# Minibinder design against a Pseudonocardia DUF4440 protein

Target, a DUF4440 domain-containing protein from an unclassified Pseudonocardia (possibly one domain of it): MVMNPTLADPSPGAALIHALAGADRDAARGLLAPDLVFRALLPPLVVELDDRERVLDLLAGWFPPGGVEELEEVGSGTVLDRHRVSYRVRWHDAAGDRFVFEQQAYYDVGDAGITWMHLLCTGHRSLPEKGER

Starting binder, 64 residues: MDPSYEVYESMMRLIRKYDLDGLLEAFQEADEVVDLSEFSSPEEKAAAMLKALEEKAEELKRAR

The two are predicted to dock like this:
């Protein structure tokens, strides 16, 4: 049976971000190849990983369970010959401090999931209390 | 002065200056030309990538 792409909700990258925002680590794990190559440009450094569980640890740390307030501007498509995903996340930590970040990534997909991903991140920015929304 | 603040401000300036697809294309091109093994620290790697990213983004903007 051939899956109809126009009936599928998100690309693998978008599915990954939705899984992370919903704290569904098993779904997120299923979207990543076990030996994926991962790189992130984060202020002030570059992170390089080649272990799915370490990638999940990094990404899950940005989507605390029960703390995600909004997942915005989720976009998918292609850039050059690779897949892309982009999004903005507003969230709060256990102390109630609020943050926002934006990320963009391009990636490849193989038989076992995402095999390669490079991510560009704005870094986390603190938000004032929303009294003046 | 916090070096991470400078990187953050540079990134936000680039995001605002270029459309999303152009920034990712520039990022991919920068990623292809920068050899991270030439740099000794994660911070130097980030600075090199940001410099290349801005250069590629400018090239793409001028080509349009």
């Amino acid at each position: 049976m051939v899956m109809n792409p126009t009936l599928a909700d998100p690309s693998p990258g978008a599915a990954l971000i939705h899984a992370l925002a919903g704290a569904d680590r098993d779904a997120a794990r299923g979207l990543l190849a076990p030996d994926l190559v991962f790189r992130a440009l984060l202020p002030p450094l570059v992170v390089e990983l080649d272990d799915r569980e370490r990638v999940l640890d990094l990404l899950a740390g940005w989507f605390p369970p029960g703390g995600v307030e909004e997942l915005e501007e989720v976009g998918s498509g292609t850039v050059l010959d690779r897949h892309r995903v982009s999004y903005r996340v507003r969230w709060h930590d256990a102390a109630g401090d609020r943050f926002v970040f934006e990320q963009q990534a391009y990636y490849d997909v193989g038989d076992a999931g995402i095999t390669w991903m490079h991510l560009l991140c704005t870094g986390h920015r603190s938000l004032p209390e929303k009294g003046e929304r | 002065m916090d070096p991470s603040y400078e990187v953050y401000e540079s990134m936000m300036r680039l995001i605002r200056k270029y459309d999303l697809d152009g920034l990712l294309e520039a990022f991919q091109e920068a990623d292809e030309v920068v050899d991270l093994s030439e740099f000794s620290s994660p911070e130097e790697k980030a600075a090199a990538m940001l410099k290349a990213l801005e250069e590629k983004a400018e090239e793409l903007k001028r080509a349009r």

The site is a set of target strands and their adjoining loops. Binder helix 1 lies against target P43, L120, T122 and R125. Helix 2 crosses the strands, from target V79 and R84 past Y106 to H118 and R39. Helix 3 meets the largely nonpolar target stretch from L41 to V46.

All structures and binding outcomes here come from computation, and none has been measured. Each candidate changes the binder and is compared with the current lead, the best design up to that point, beginning with the starting sequence.

## S4F and L24I

S4F with L24I vs. the current lead: equivalent in predicted binding. Binder S4, in helix 1, has no stable partner, while phenylalanine reaches target P44. In helix 2, isoleucine keeps leucine's packing against target V79, Q104 and A105 but loses R84. The gain and loss may cancel, or both may be unimportant. Neither change is kept.

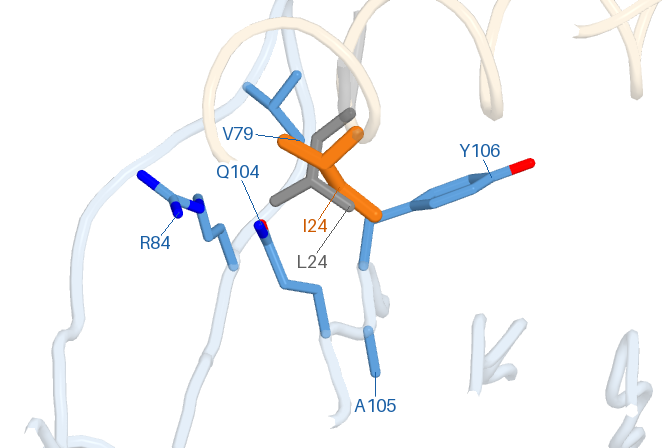
Binder L24I near target V79, R84, Q104 and A105, with the old side chain gray, the new one orange and target residues blue. Throughout, dashed lines are the polar contacts of just the one model drawn; the text goes by what most predictions agree on, which may be fewer bonds.

## I15L and Q28E

The effect of I15L with Q28E on predicted target engagement is a reduction. Binder I15, in helix 1, only grazes the target, whereas Q28, in helix 2, rests on target L80, R82 and Y106. The variant has no reliable modelled pose. A charge beside leucine and tyrosine could be costly even with an arginine nearby, but the two changes cannot be separated.

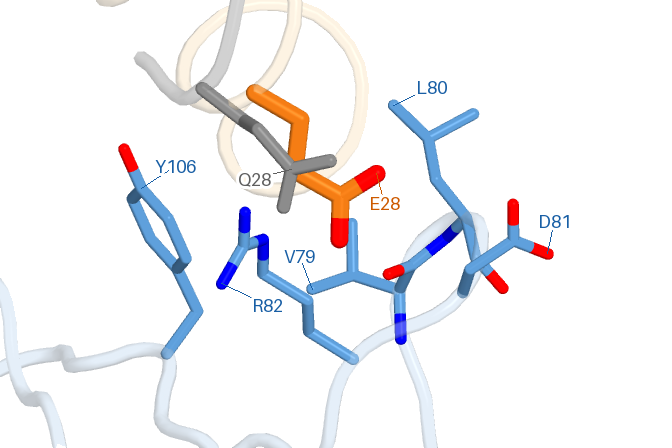
Binder Q28E, overlaid on the earlier design's pose, with target L80, R82 and Y106.

## D31S

The D31S variant shows poorer predicted binding. In helix 2, binder D31 forms a salt bridge with target R39 and hydrogen bonds with Y106 and H118. Serine is shorter and uncharged, and the variant cannot be placed with confidence. This suggests that the carboxylate helps anchor the starting design.

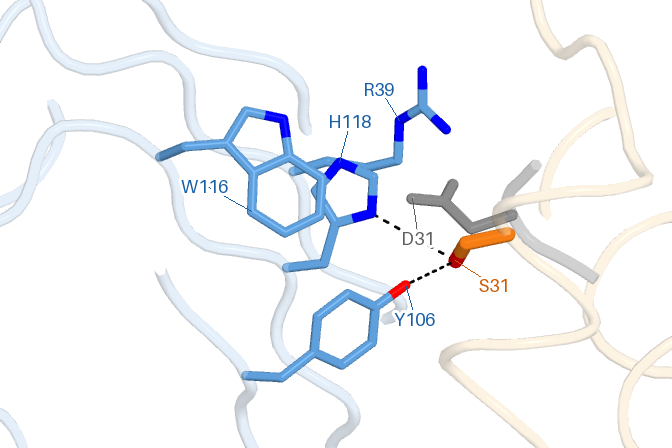
Binder D31S with target R39, Y106, W116 and H118.

## L36V and K45F

L36V with K45F is predicted to bind more weakly than the current lead. Binder L36, in a loop, leans on target R39. Binder K45, in helix 3, lies against target V46 and pairs with E48. Valine shortens one side chain and phenylalanine removes the other's charge. Either could matter, and no dependable pose emerges to tell them apart.

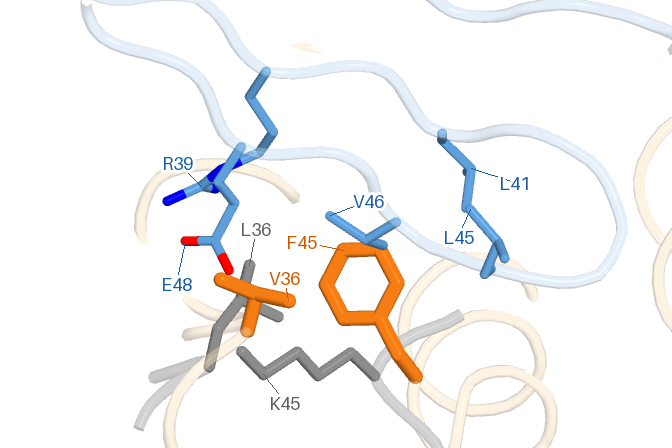
Binder L36V and K45F, overlaid on the earlier design's pose, with target R39, V46 and E48.

## A46V

Predicted target engagement falls with A46V. Binder A46, in helix 3, touches target L45, and the valine variant's placement is uncertain. Valine branches right next to the backbone, which helices tend to dislike, so its shape may be the problem.

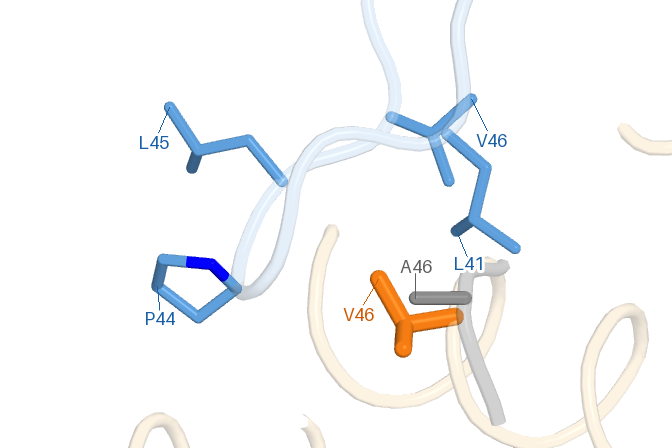
Binder A46V with target L41, P44, L45 and V46.

## S4Y

The S4Y variant shows essentially unchanged predicted binding. Tyrosine reaches target P43 and H124, where serine has no lasting contact. As with phenylalanine, a ring near the tip of helix 1 finds target surface without evident benefit. The starting design remains the lead.

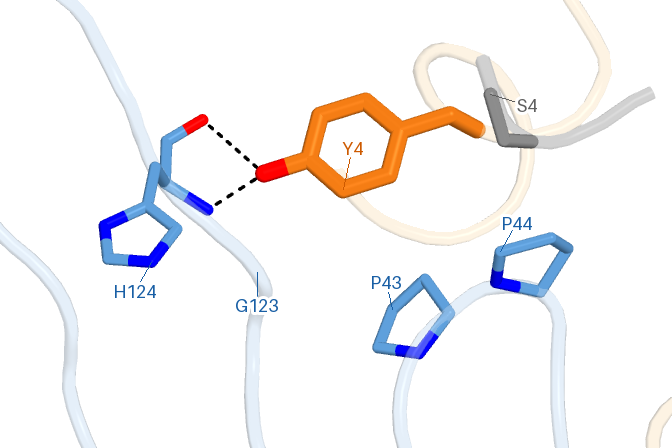
Binder S4Y with target P43, P44, G123 and H124.

## D31E and A46F

D31E with A46F vs. the current lead: stronger predicted binding. Binder E31 preserves the salt bridge to target R39 and the hydrogen bonds to Y106 and H118. Where alanine meets only target L45, binder F46 spreads across L41, P43, P44, L45 and V46.

A broad ring suits this nonpolar patch, and it suggests that bulk was not valine's problem. The ring is a plausible source of the gain, though neither change is tested alone. Both are carried forward.

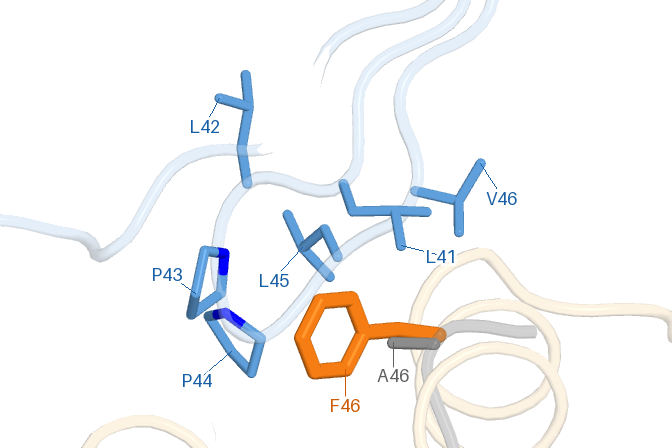
Binder A46F with the target stretch from L41 to V46.

## D21Y and L23M

D21Y with L23M sharply reduces predicted target engagement. In helix 2, binder D21 forms a salt bridge with target R84, and L23 sits against target L120. Tyrosine gives up the charge, while methionine makes the nonpolar side chain more flexible. With no trustworthy pose for the variant, the loss cannot be assigned to either.

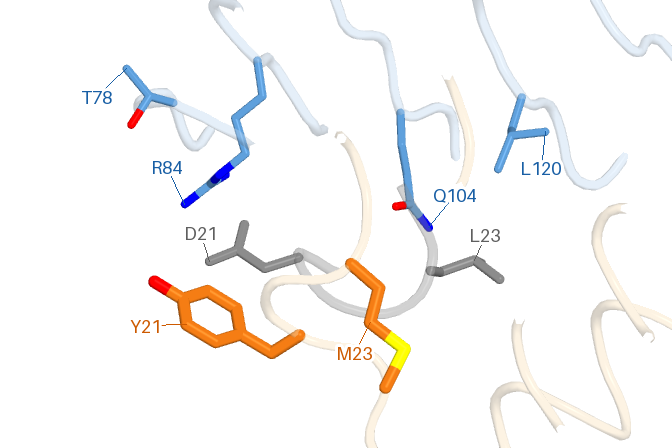
Binder D21Y and L23M, overlaid on the earlier design's pose, with target R84, Q104 and L120.

## Q28L

The Q28L variant shows much better predicted binding. Glutamine lies against target L80 and Y106, but leucine settles on W116 and H118 as the binder shifts position. Helix 1 also gains contacts: binder Y5 with target R125, Y8 with V100, and M12 with E102. A few others go, including binder L20 with target Q104.

This single change probably works by setting a nonpolar side chain against aromatic rings, helped by the new seating. It joins the lead.

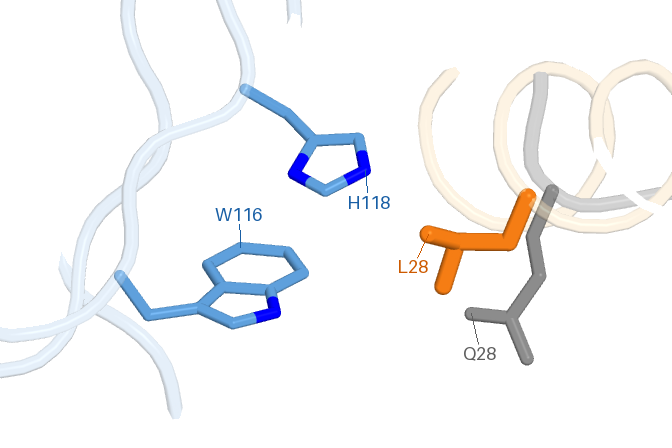
Binder Q28L with target W116 and H118, the old binder overlaid on the new pose.

## Y8R and E43Q

Y8R with E43Q is predicted to be much weaker than the current lead. Binder Y8, in helix 1, packs against target V100, T122 and R125, whereas arginine only brushes P43. In helix 3, binder E43 scarcely meets target P44, and glutamine rests on L45. The binder moves and loses the contacts of its Y5 with target R125 and its M12 with E102. Replacing a well-packed ring with a positive charge near target R125 is the likelier cause, although it is not isolated.

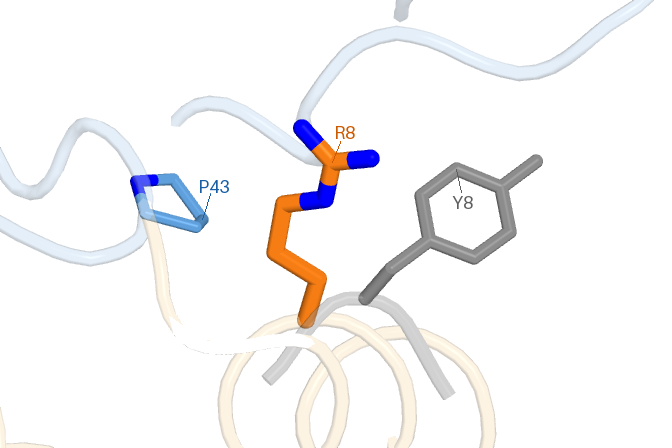
Binder Y8R with target P43, the old binder overlaid on the new pose.

## M11H and L20Y

Predicted target engagement drops steeply with M11H and L20Y. Binder M11, in helix 1, lies on target L120 and T122. Histidine leaves L120, touches P43 and hydrogen bonds to the C121 backbone. In helix 2, position 20 trades target V79 and R84 for S86 and Q104. The pose shifts, and binder D21 regains its salt bridge to target R84. The new polar contacts apparently fail to repay the lost nonpolar packing.

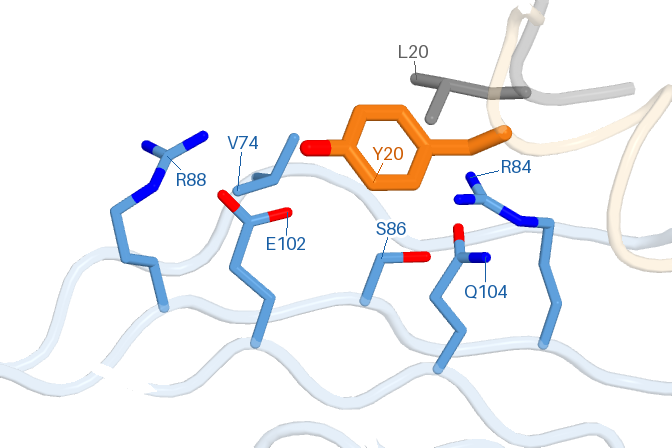
Binder L20Y with target R84, S86 and Q104, the old binder overlaid on the new pose.

## L20P

The L20P variant shows far poorer predicted binding. Leucine packs against target V79 and R84, while proline makes only glancing contact with R84 and Q104. Binder Y5 and Y8 also lose target R125 and V100, respectively. Proline has less reach and constrains the backbone. Like the tyrosine variant, it leaves target V79, which suggests that this contact matters.

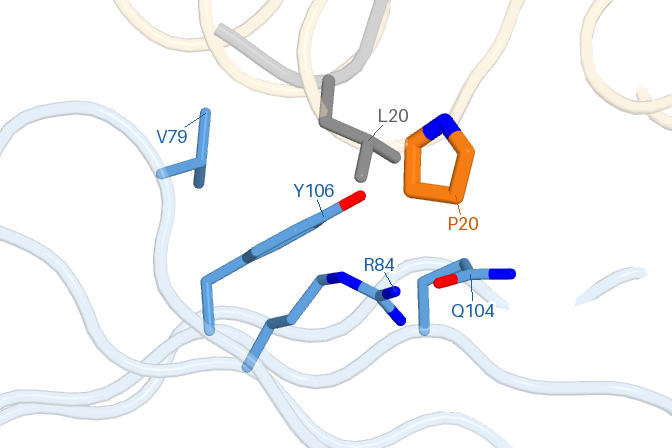
Binder L20P with target V79, R84, Q104 and Y106.

## L24I and M49Q

L24I with M49Q vs. the current lead: far weaker in prediction. Binder L24 now sits on target V79, L80 and Y106, and binder M49, in helix 3, covers target L41 and V46. The variant yields no convincing pose. Glutamine's polar amide seems ill suited to those nonpolar partners. L24I was tolerated alongside S4F, but that was before the binder shifted, so it may share the blame.

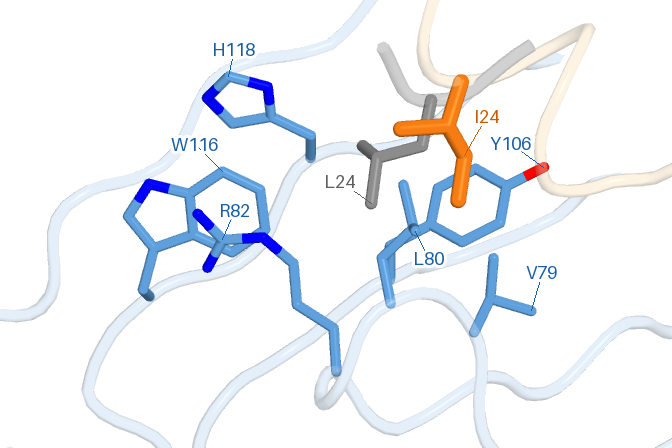
Binder L24I with target V79, L80 and Y106.

## V7W and D21E

V7W with D21E improves predicted target engagement. Both positions keep their partners: W7, in helix 1, lies on target P43, and E21 on target L80. Nearby, binder L20 gains a backbone hydrogen bond to target Y106, and binder E25 meets L80. Tryptophan offers proline a broad face and glutamate favors a helix more than aspartate does, but the contacts do not reveal which change helps. Both are carried forward.

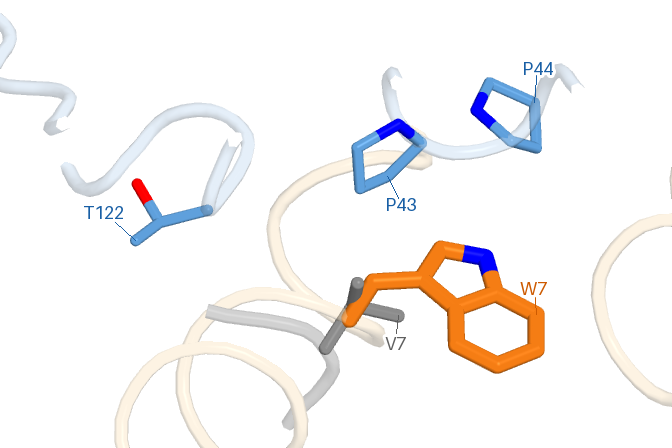
Binder V7W with target P43, P44 and T122.

## F46R and K61V

The F46R and K61V variant shows much poorer predicted binding. Binder R46 hydrogen bonds to the backbone of target P43 and P44 but gives up phenylalanine's packing on L41 and V46. Binder R16 also loses its salt bridge to target E102. Position 61, in helix 3, has no persistent target contact with either residue, so the lost nonpolar cover at 46 is the more likely cause.

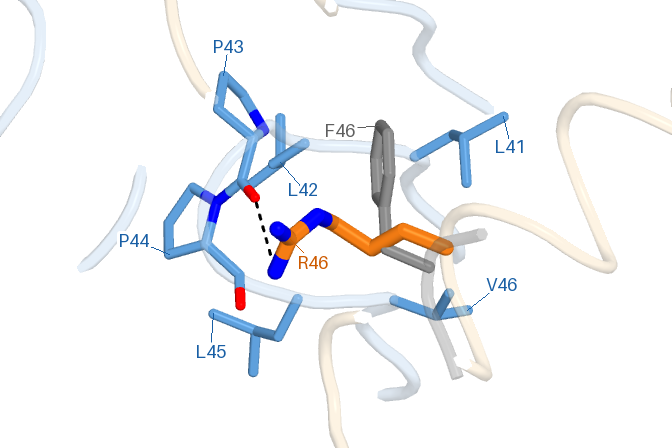
Binder F46R with the target stretch from L41 to V46.

## E31S and F46A

E31S with F46A is predicted to be far weaker than the current lead. Binder S31 hydrogen bonds to target R39 but loses glutamate's bond to H118. Binder A46 touches only target P44 and L45, leaving L41, P43 and V46. Both changes shrink a side chain at a position already seen to be sensitive, and both may contribute.

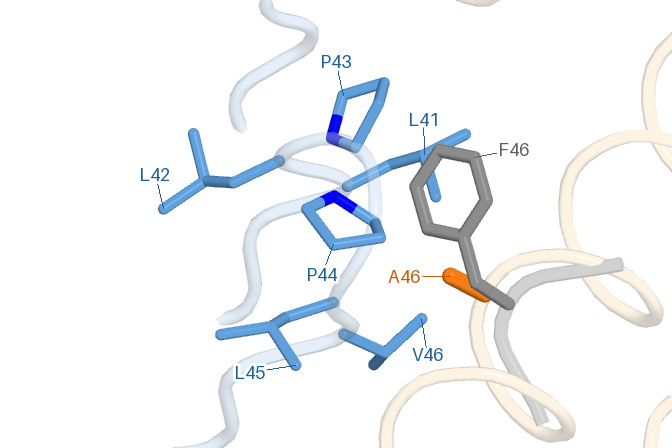
Binder F46A with the target stretch from L41 to V46.

## W7M and L53W

The predicted effect of W7M with L53W is a large loss of target engagement. Methionine meets target P44 instead of tryptophan's partner, P43. In helix 3, binder W53 presses on target L41 and L120, which leucine hardly reaches. Binder M12 and R16 both lose target E102. Removing one ring or crowding in another could unsettle helix 1, and this pair does not distinguish the two.

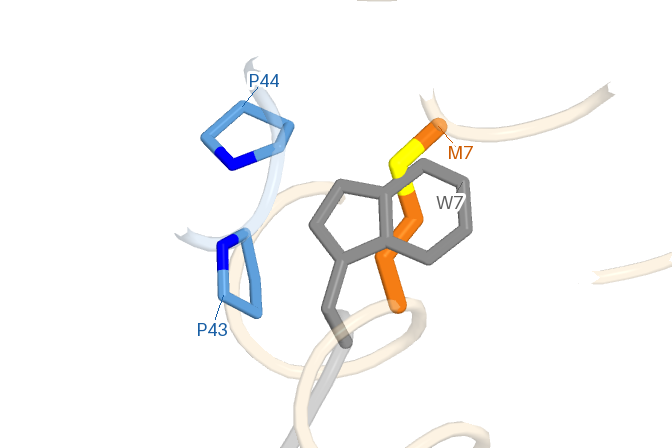
Binder W7M with target P43 and P44, the old binder overlaid on the new pose.

## E43N and F46I

The E43N and F46I variant shows much poorer predicted binding. Binder position 43 remains at the fringe of target P44. Binder I46 keeps target L41, P43 and P44 but loses L45 and V46. Nonpolar character alone seems insufficient here: isoleucine branches near the backbone, like valine, and lacks phenylalanine's spread.

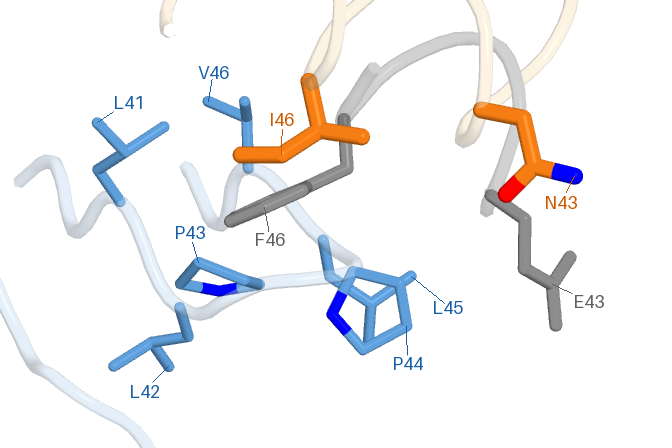
Binder F46I and E43N with the target stretch from L41 to V46.

## E25D

E25D vs. the current lead: weaker predicted binding. Binder E25, in helix 2, rests against target L80, and aspartate makes no sustained contact. Since the charge is the same, the loss probably reflects shorter reach or a lower preference for helix. The change is dropped.

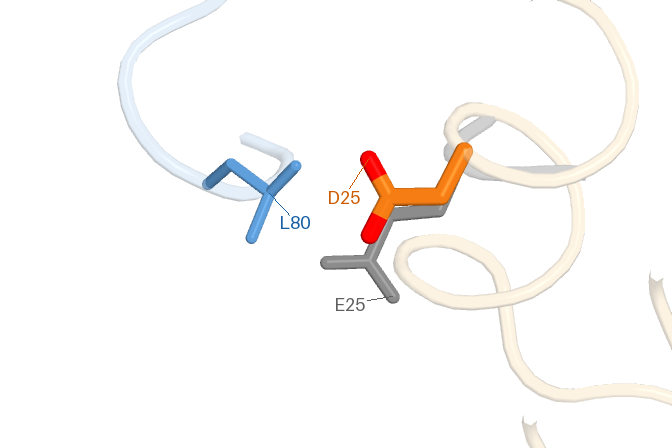
Binder E25D with target L80.

## The final design

The best design overall carries V7W, D21E, Q28L, D31E and A46F. It is predicted to bind far better than the start, with a confidently modelled interface.

Final sequence: MDPSYEWYESMMRLIRKYDLEGLLEAFLEAEEVVDLSEFSSPEEKFAAMLKALEEKAEELKRAR

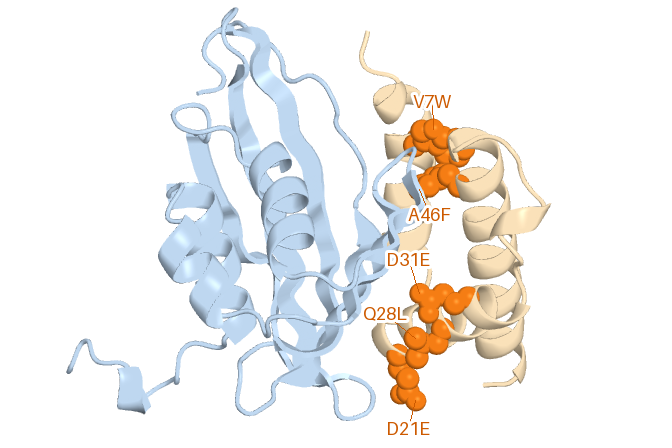
The final complex, with the target pale blue, the binder pale orange and side chains that differ from the start shown as orange spheres.

## What this target wants

The predictions favor nonpolar packing along binder helix 2. The clearest evidence is for leucine at 28, against target W116 and H118, and leucine at 20, against target V79 and R84. Binder L23, L24 and F27 fill the space between, though none is tested alone. An acidic residue at 31 is favored beside target R39 and H118, and glutamate is preferred to aspartate at 25, beside target L80.

In helix 3, the predictions favor phenylalanine at 46 across the target's L41 to V46 stretch, with binder M49 alongside. In helix 1, they favor rings at 7 and 8, against target P43 and the T122 and R125 loop, and methionine at 11. That evidence comes from paired changes and is less certain. A ring at 4 adds no evident benefit.

The models argue against proline at 20, serine at 31, and small, charged or beta-branched residues at 46. They also discourage trading nonpolar packing for new hydrogen bonds, which repeatedly accompanies weaker predicted binding.